# Shaping a minibinder for an RTP1_C1 domain protein

The target is an RTP1_C1 domain-containing protein from Spirurina nematodes, possibly just one domain of it. Its site is a helical surface of largely hydrophobic side chains, mixed with polar and charged ones.

Target sequence: MSWLGELLEQNSSDPRERLELGQQLLSQLQISRLPSDSTLLNDFCDLVVQWLSGSNYKVALLAVEIIDVAIEVSGDVVSPYLMDRATALVERLGDSKQSVREAMVQLIAALANTPHCSPQVLYMSSDIAFQFISVKTGQLLAMNLLGK

Starting binder: MDIVEELLKFMSEDIGIITEEEAERMKKEFEENGISPEEAIEILKKIVKEAIVENPSLLKKLYEFMMSIMQ

In silico complex, binder last:
Amino acid sequence: MSWLGELLEQNSSDPRERLELGQQLLSQLQISRLPSDSTLLNDFCDLVVQWLSGSNYKVALLAVEIIDVAIEVSGDVVSPYLMDRATALVERLGDSKQSVREAMVQLIAALANTPHCSPQVLYMSSDIAFQFISVKTGQLLAMNLLGK
Amino acid sequence: MDIVEELLKFMSEDIGIITEEEAERMKKEFEENGISPEEAIEILKKIVKEAIVENPSLLKKLYEFMMSIMQ
């Protein structure tokens, strides 16, 4: 069993165990490329998206860091699998936590520079930014009506 | 109101996808045609989204703009 398969089997619902596992994943990514095995790459992407979508923002930020390093050291291998999950990634741009939103902007920008990035990822990412801009516009209009 | 002007300024000054003259013309056209701020943002959004597809590095700048107005 590969180093990735052994680490992926240790996935846990406990945030502290996720933080420990995530540091081990990061350490291995610094010295080893991701295997090209499609099952392992799918399981890897499922794990990091699961963590990113969870309620613990420190685990989510660690998931972003893992994905960032994976793109940097194994982007040619992993990017198609990340693009298969693009909707889930783009949705994190709307996270309630500002630090997660900022980290996701950097991640999506990195994915946008790969040859696998589709225009739909860029459209969806832009749409989310404009959703916030539109909400703010409506709030300011409502405040003007009340202030009169 | 200020958000449409700030978005036009972002488009012309920060990312350069329209000129300052084009931004001023668009502002006048929105006012003369009774275009609501929300409707104006939908019009400008289409221009910005197409620019981002052609130059993905602009996405980060769009998010920096969004965060600046949410304060």

The binder has 71 residues, so every residue numbered 93 or higher is the target's. It meets the site mainly through helix 3 (around positions 37–53) and helix 4 (around 56–70). All structures and binding changes here are computed predictions, not measurements. Each round mutates the parent, the best design so far.

## Round 1: His37, Arg60

Problem: What follows from histidine in place of Pro37 and arginine in place of Lys60?

Solution: The variant is a poorer predicted binder. Arg60 trades contact with Val105 for a hydrogen bond to Gln106, while positions 37 and 38 both leave Leu141. The lost hydrophobic packing may outweigh the new bond.

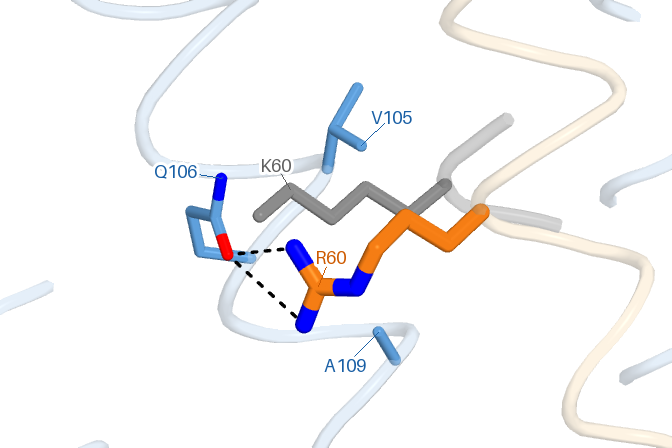
Arginine in place of Lys60 near Val105 and Gln106, with old side chains gray, new ones orange and target residues blue. The close-ups each come from a single predicted structure, whose polar contacts are dashed; only those that persist from model to model count as bonds in the text.

## Round 2: Ile45, Trp50, Val56, Tyr69

Problem: Consider isoleucine in place of Lys45, tryptophan of Glu50, valine of Pro56 and tyrosine of Ile69. What happens?

Solution: The modelled interface deteriorates sharply, with no reliable placement. Losing Lys45's salt bridge to Asp127 and Glu50's hydrogen bond to Tyr123 may contribute.

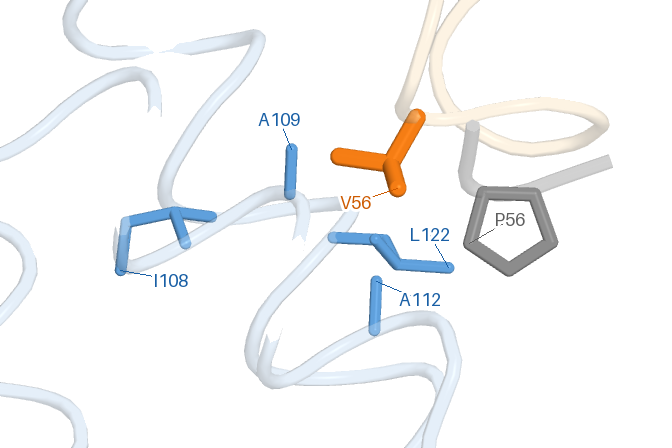
Valine in place of Pro56, near Ala112 and Leu122.

## Round 3: Glu41, Phe45, Ile67, Val69

Problem: How does the binder fare with glutamate in place of Ile41, phenylalanine of Lys45, isoleucine of Met67 and valine of Ile69?

Solution: It is expected to be much weaker, and its position is uncertain. Glu41 brings charge where isoleucine touched Phe130 and Ile133, probably a poor match, and Phe45 cannot form a salt bridge.

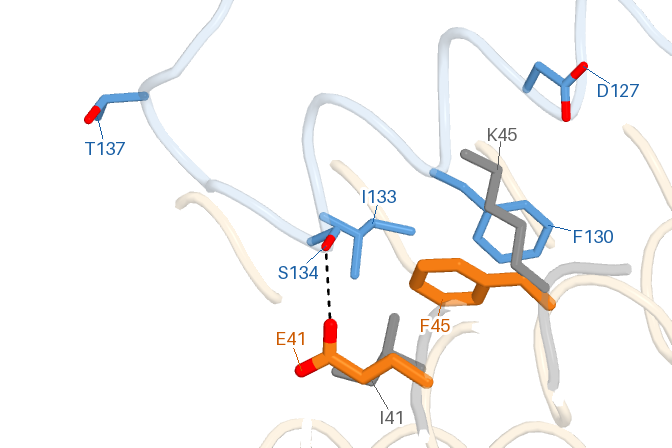
Glu41 and Phe45 near Asp127, Phe130 and Ile133.

## Round 4: Ile38, Phe59

Problem: What comes of isoleucine in place of Glu38 and phenylalanine in place of Leu59?

Solution: Predicted binding is essentially unchanged. Ile38 shifts from Leu141 to Thr137. Phe59 keeps Ile108 and Ser125 and adds Val105 and Leu122, so a ring apparently fits, without net benefit. The parent stays.

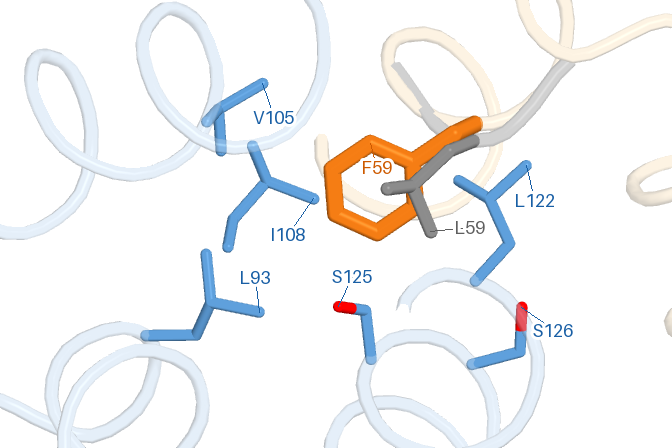
Phenylalanine in place of Leu59, near Val105, Ile108 and Leu122.

## Round 5: Gly50, Ile56, Gln62, Asn70

Problem: Take glycine in place of Glu50, isoleucine of Pro56, glutamine of Leu62 and asparagine of Met70. What results?

Solution: These are predicted to destabilize the complex greatly, leaving no dependable arrangement. Polar amides probably substitute poorly for Leu62 against Phe130 and Met70 against Phe132.

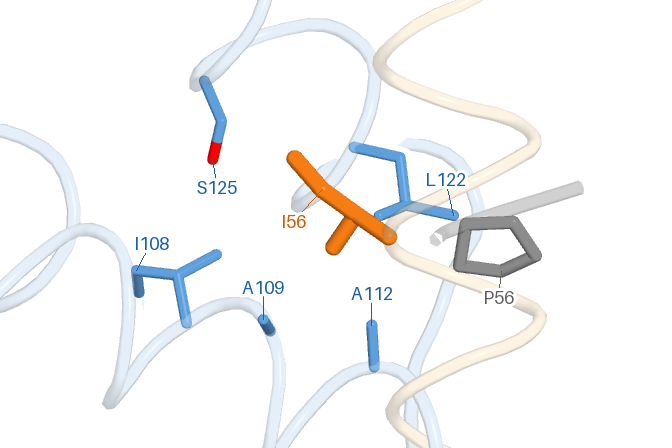
Isoleucine in place of Pro56 near Ala112 and Leu122, overlaid on the parent's pose.

## Round 6: Trp45, Arg62, Phe66, Phe70

Problem: What about tryptophan in place of Lys45, arginine of Leu62, and phenylalanine of both Met66 and Met70?

Solution: This is a far poorer predicted binder, with no trustworthy pose. Arg62 may force charge against Ala129 and Phe130, but no mutation can be singled out.

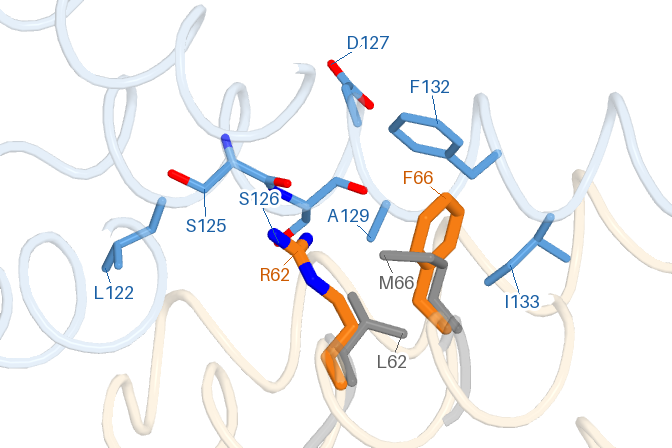
Arg62 and Phe66 near Ala129, Phe132 and Ile133, overlaid on the parent's pose.

## Round 7: Tyr41, Ser59

Problem: What do tyrosine in place of Ile41 and serine in place of Leu59 do?

Solution: The modelled interface deteriorates greatly. Tyr41 hydrogen-bonds to Phe130's backbone, but Ile3 in helix 1 loses Lys136 and Leu140. Ser59, probably too small, gives up Ile108 and Ser125.

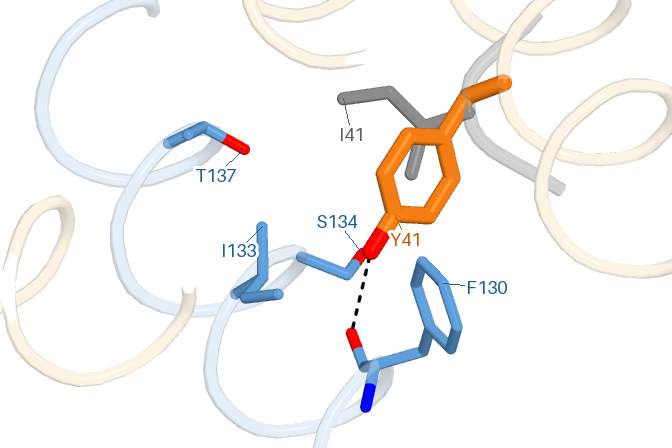
Tyrosine in place of Ile41, near Phe130, Ile133 and Ser134.

## Round 8: Ile48, Ile53

Problem: How does isoleucine in place of both Val48 and Val53 fare?

Solution: A much weaker binder is expected. Ile48 keeps Phe130, but Ile53 loses Pro119, Leu7 loses Phe130 and Ile41 loses Ile133. Even slight extra bulk may unsettle helix 3.

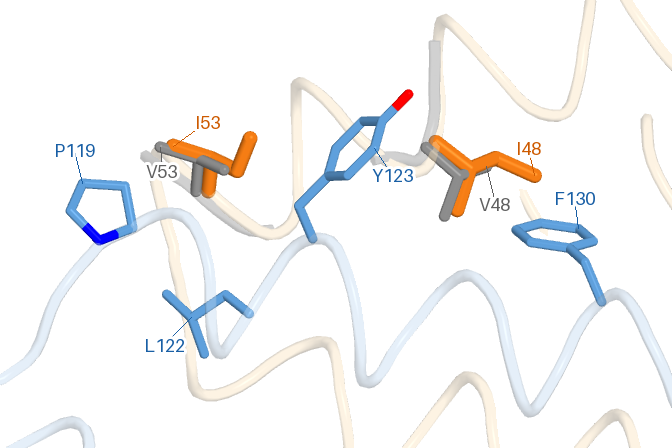
Ile48 and Ile53 near Pro119, Tyr123 and Phe130.

## Round 9: Lys38, Phe41, Val50, Leu65

Problem: Consider lysine in place of Glu38, phenylalanine of Ile41, valine of Glu50 and leucine of Phe65. What follows?

Solution: The set is predicted to destabilize the complex severely. Lys38 and Val50 lose steady contact, and Leu65 only grazes Ile133. With another ring at 41, Ile3 again leaves Lys136 and Leu140.

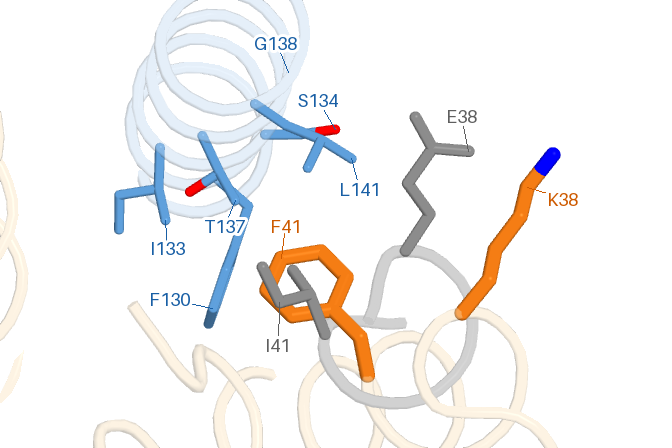
Phe41 and Lys38 near Phe130, Ser134 and Leu141.

## Round 10: Phe7, Ala37, Tyr49, Glu63

Problem: What happens with phenylalanine in place of Leu7, alanine of Pro37, tyrosine of Lys49 and glutamate of Tyr63?

Solution: The result is a far poorer predicted binder. Tyr49 forfeits the salt bridge to Asp127. Glu63 loses tyrosine's packing against Leu93 and Ala129 and its hydrogen bonds to the Ser125 and Ala129 backbone. Both losses plausibly matter.

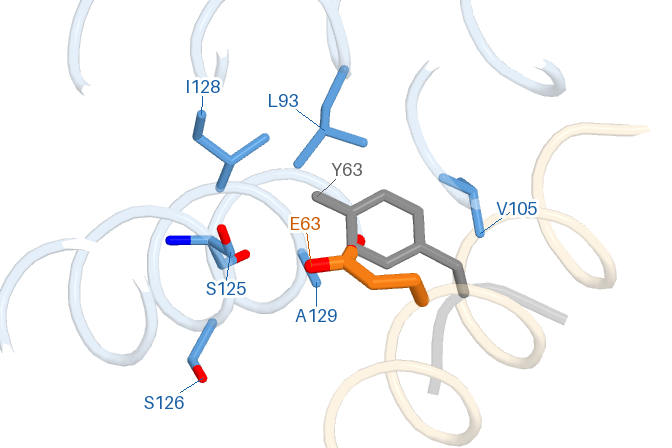
Glutamate in place of Tyr63, near Leu93, Ser125 and Ala129.

## Round 11: Leu27, Leu38, Lys40, Val60

Problem: Take leucine in place of both Lys27 and Glu38, lysine of Ala40 and valine of Lys60. What results?

Solution: The modelled interface improves, and this becomes the parent. Leu38 moves from Leu141 to Ser134 and Thr137, while Val60 keeps Val105 and adds Gln106. Nonpolar side chains may suit these uncharged patches, though the credit cannot be divided. Leu27, in helix 2, and Lys40 make no lasting target contact.

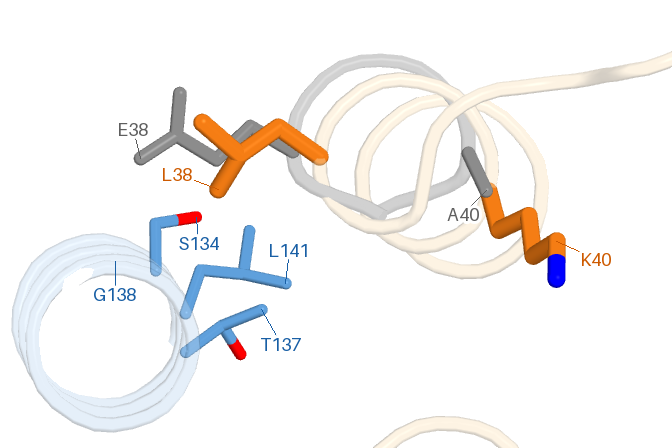
Leu38 and Lys40, with the target's Ser134, Thr137 and Leu141.

## Round 12: Met59, Phe70

Problem: What comes of methionine in place of Leu59 and phenylalanine in place of Met70?

Solution: Binding is expected to be much weaker. Phe70 retains Phe132 and Lys136, but Met59 exchanges Val105 and Ile108 for Leu122, perhaps filling that hydrophobic patch less well.

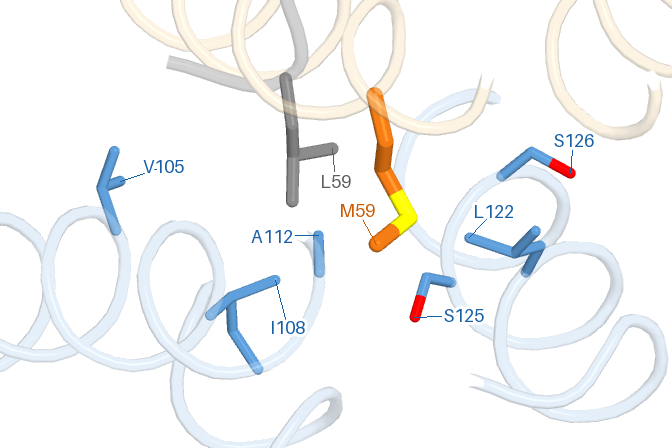
Methionine in place of Leu59, near Val105, Ile108 and Leu122.

## Round 13: Tyr49, Pro53, Glu58, Tyr59

Problem: What about tyrosine in place of both Lys49 and Leu59, proline of Val53 and glutamate of Leu58?

Solution: The modelled interface deteriorates drastically, and placement becomes unreliable. Lys49's salt bridge is removed, and proline may distort helix 3 beside Pro119 and Tyr123.

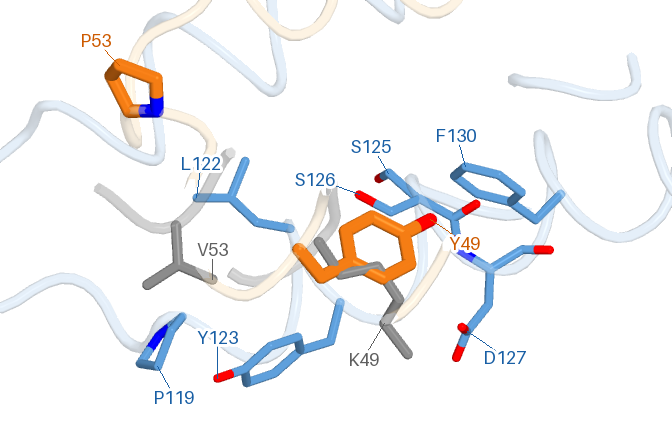
Tyr49 and Pro53 near Pro119, Tyr123 and Asp127, overlaid on the parent's pose.

## Round 14: Phe41, Thr60

Problem: What do phenylalanine in place of Ile41 and threonine in place of Val60 do?

Solution: They are predicted to destabilize the complex greatly. Phe41 adds Phe130 and Ser134, yet Ile3 once more loses Lys136 and Leu140, suggesting that rings here displace helix 1. The more polar Thr60 merely brushes Val105 and Gln106.

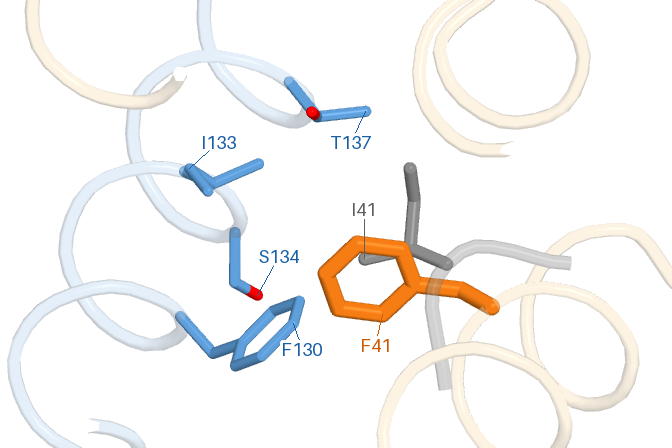
Phenylalanine in place of Ile41, near Phe130, Ile133 and Ser134.

## Round 15: Asn60, Gly66

Problem: How do asparagine in place of Val60 and glycine in place of Met66 fare?

Solution: They give a far poorer predicted binder. Asn60 loses Gln106, Gly66 hardly reaches Phe132 and Ile133, and Tyr63's hydrogen bond to Ala129 disappears. Glycine may leave a gap and loosen helix 4.

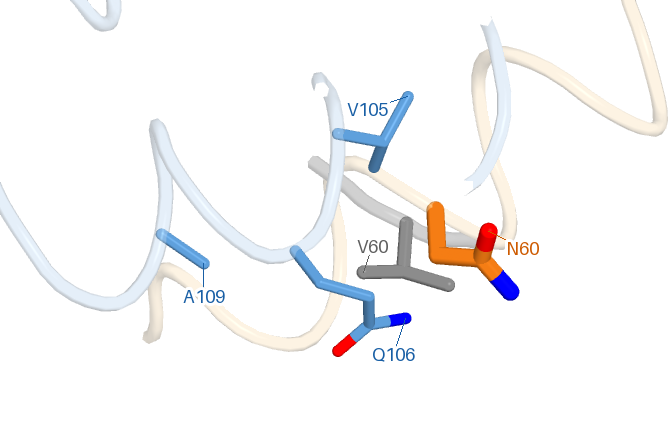
Asparagine in place of Val60, near Val105 and Gln106.

## Round 16: Pro4, Lys66

Problem: What follows from proline in place of Val4 and lysine in place of Met66?

Solution: A stronger binder is expected, and it becomes the parent. Lys66 keeps Phe132 but loses Ile133 and approaches the like-charged Arg101, which hardly explains a gain. Pro4 has no steady target contact but may adjust the start of helix 1. Elsewhere, Met1 gains Leu140, Ile41 gains Thr137 and Ile69 gains Lys136.

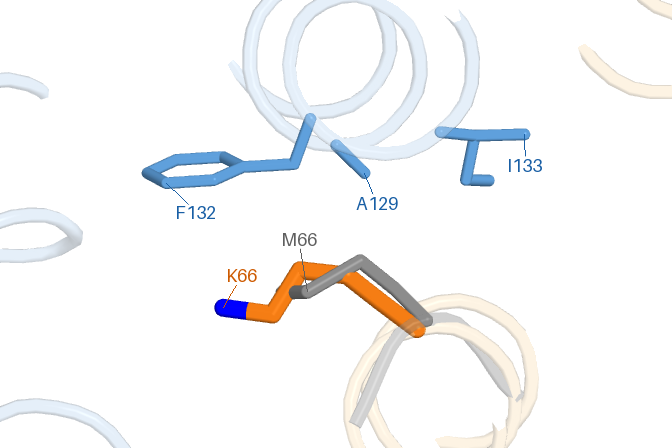
Lysine in place of Met66, near Phe132 and Ile133.

## Round 17: Tyr38, Ser41, Ala45, Leu66

Problem: Consider tyrosine in place of Leu38, serine of Ile41, alanine of Lys45 and leucine of Lys66. What happens?

Solution: The modelled interface deteriorates. Tyr38 hydrogen-bonds to Gly138's backbone and Leu66 adds Ala129. These gains apparently cannot offset Ser41 leaving Ile133 and Ala45 dropping the salt bridge.

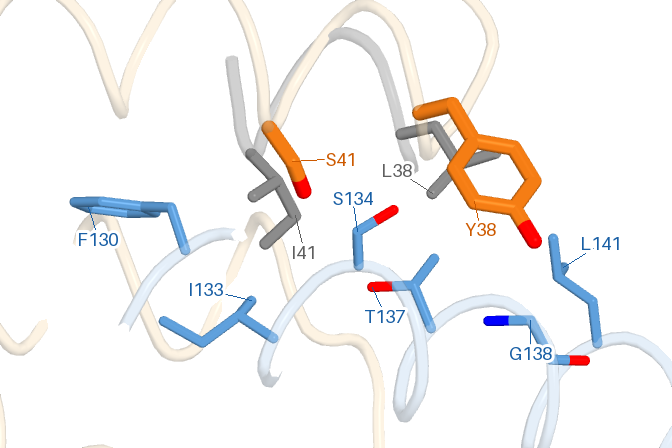
Tyr38 and Ser41 near Ile133, Thr137 and Gly138.

## The resulting design

The best design combines the mutations of rounds 11 and 16. It is a far better predicted binder than the start, with a confidently modelled interface.

Final binder: MDIPEELLKFMSEDIGIITEEEAERMLKEFEENGISPLEKIEILKKIVKEAIVENPSLLVKLYEFKMSIMQ

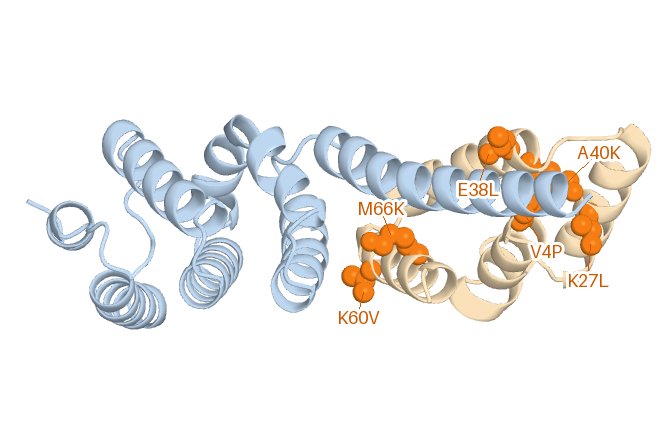
The whole final complex, target pale blue and binder pale orange, with changed side chains as orange spheres.

## What this target wants

Mutations always came in groups, so preferences at single positions are inferences.

On helix 3, the predictions favor lysines at 45 and 49 to pair with Asp127, isoleucine at 41 against Ile133, and compact valines at 48 and 53 against Phe130 and Pro119. On helix 4, they favor leucines at 59 and 62 on hydrophobic patches, Tyr63 for packing and backbone hydrogen bonds, and a long side chain at 66 reaching Phe132. Nonpolar Leu38 and Val60 appear to suit the edges, while Ile3 covers Lys136 and Leu140.

The predictions disfavor rings at 41, polar residues at 41 or 62, glycine at 66, and giving up either salt bridge. A new hydrogen bond does not appear to repay lost packing.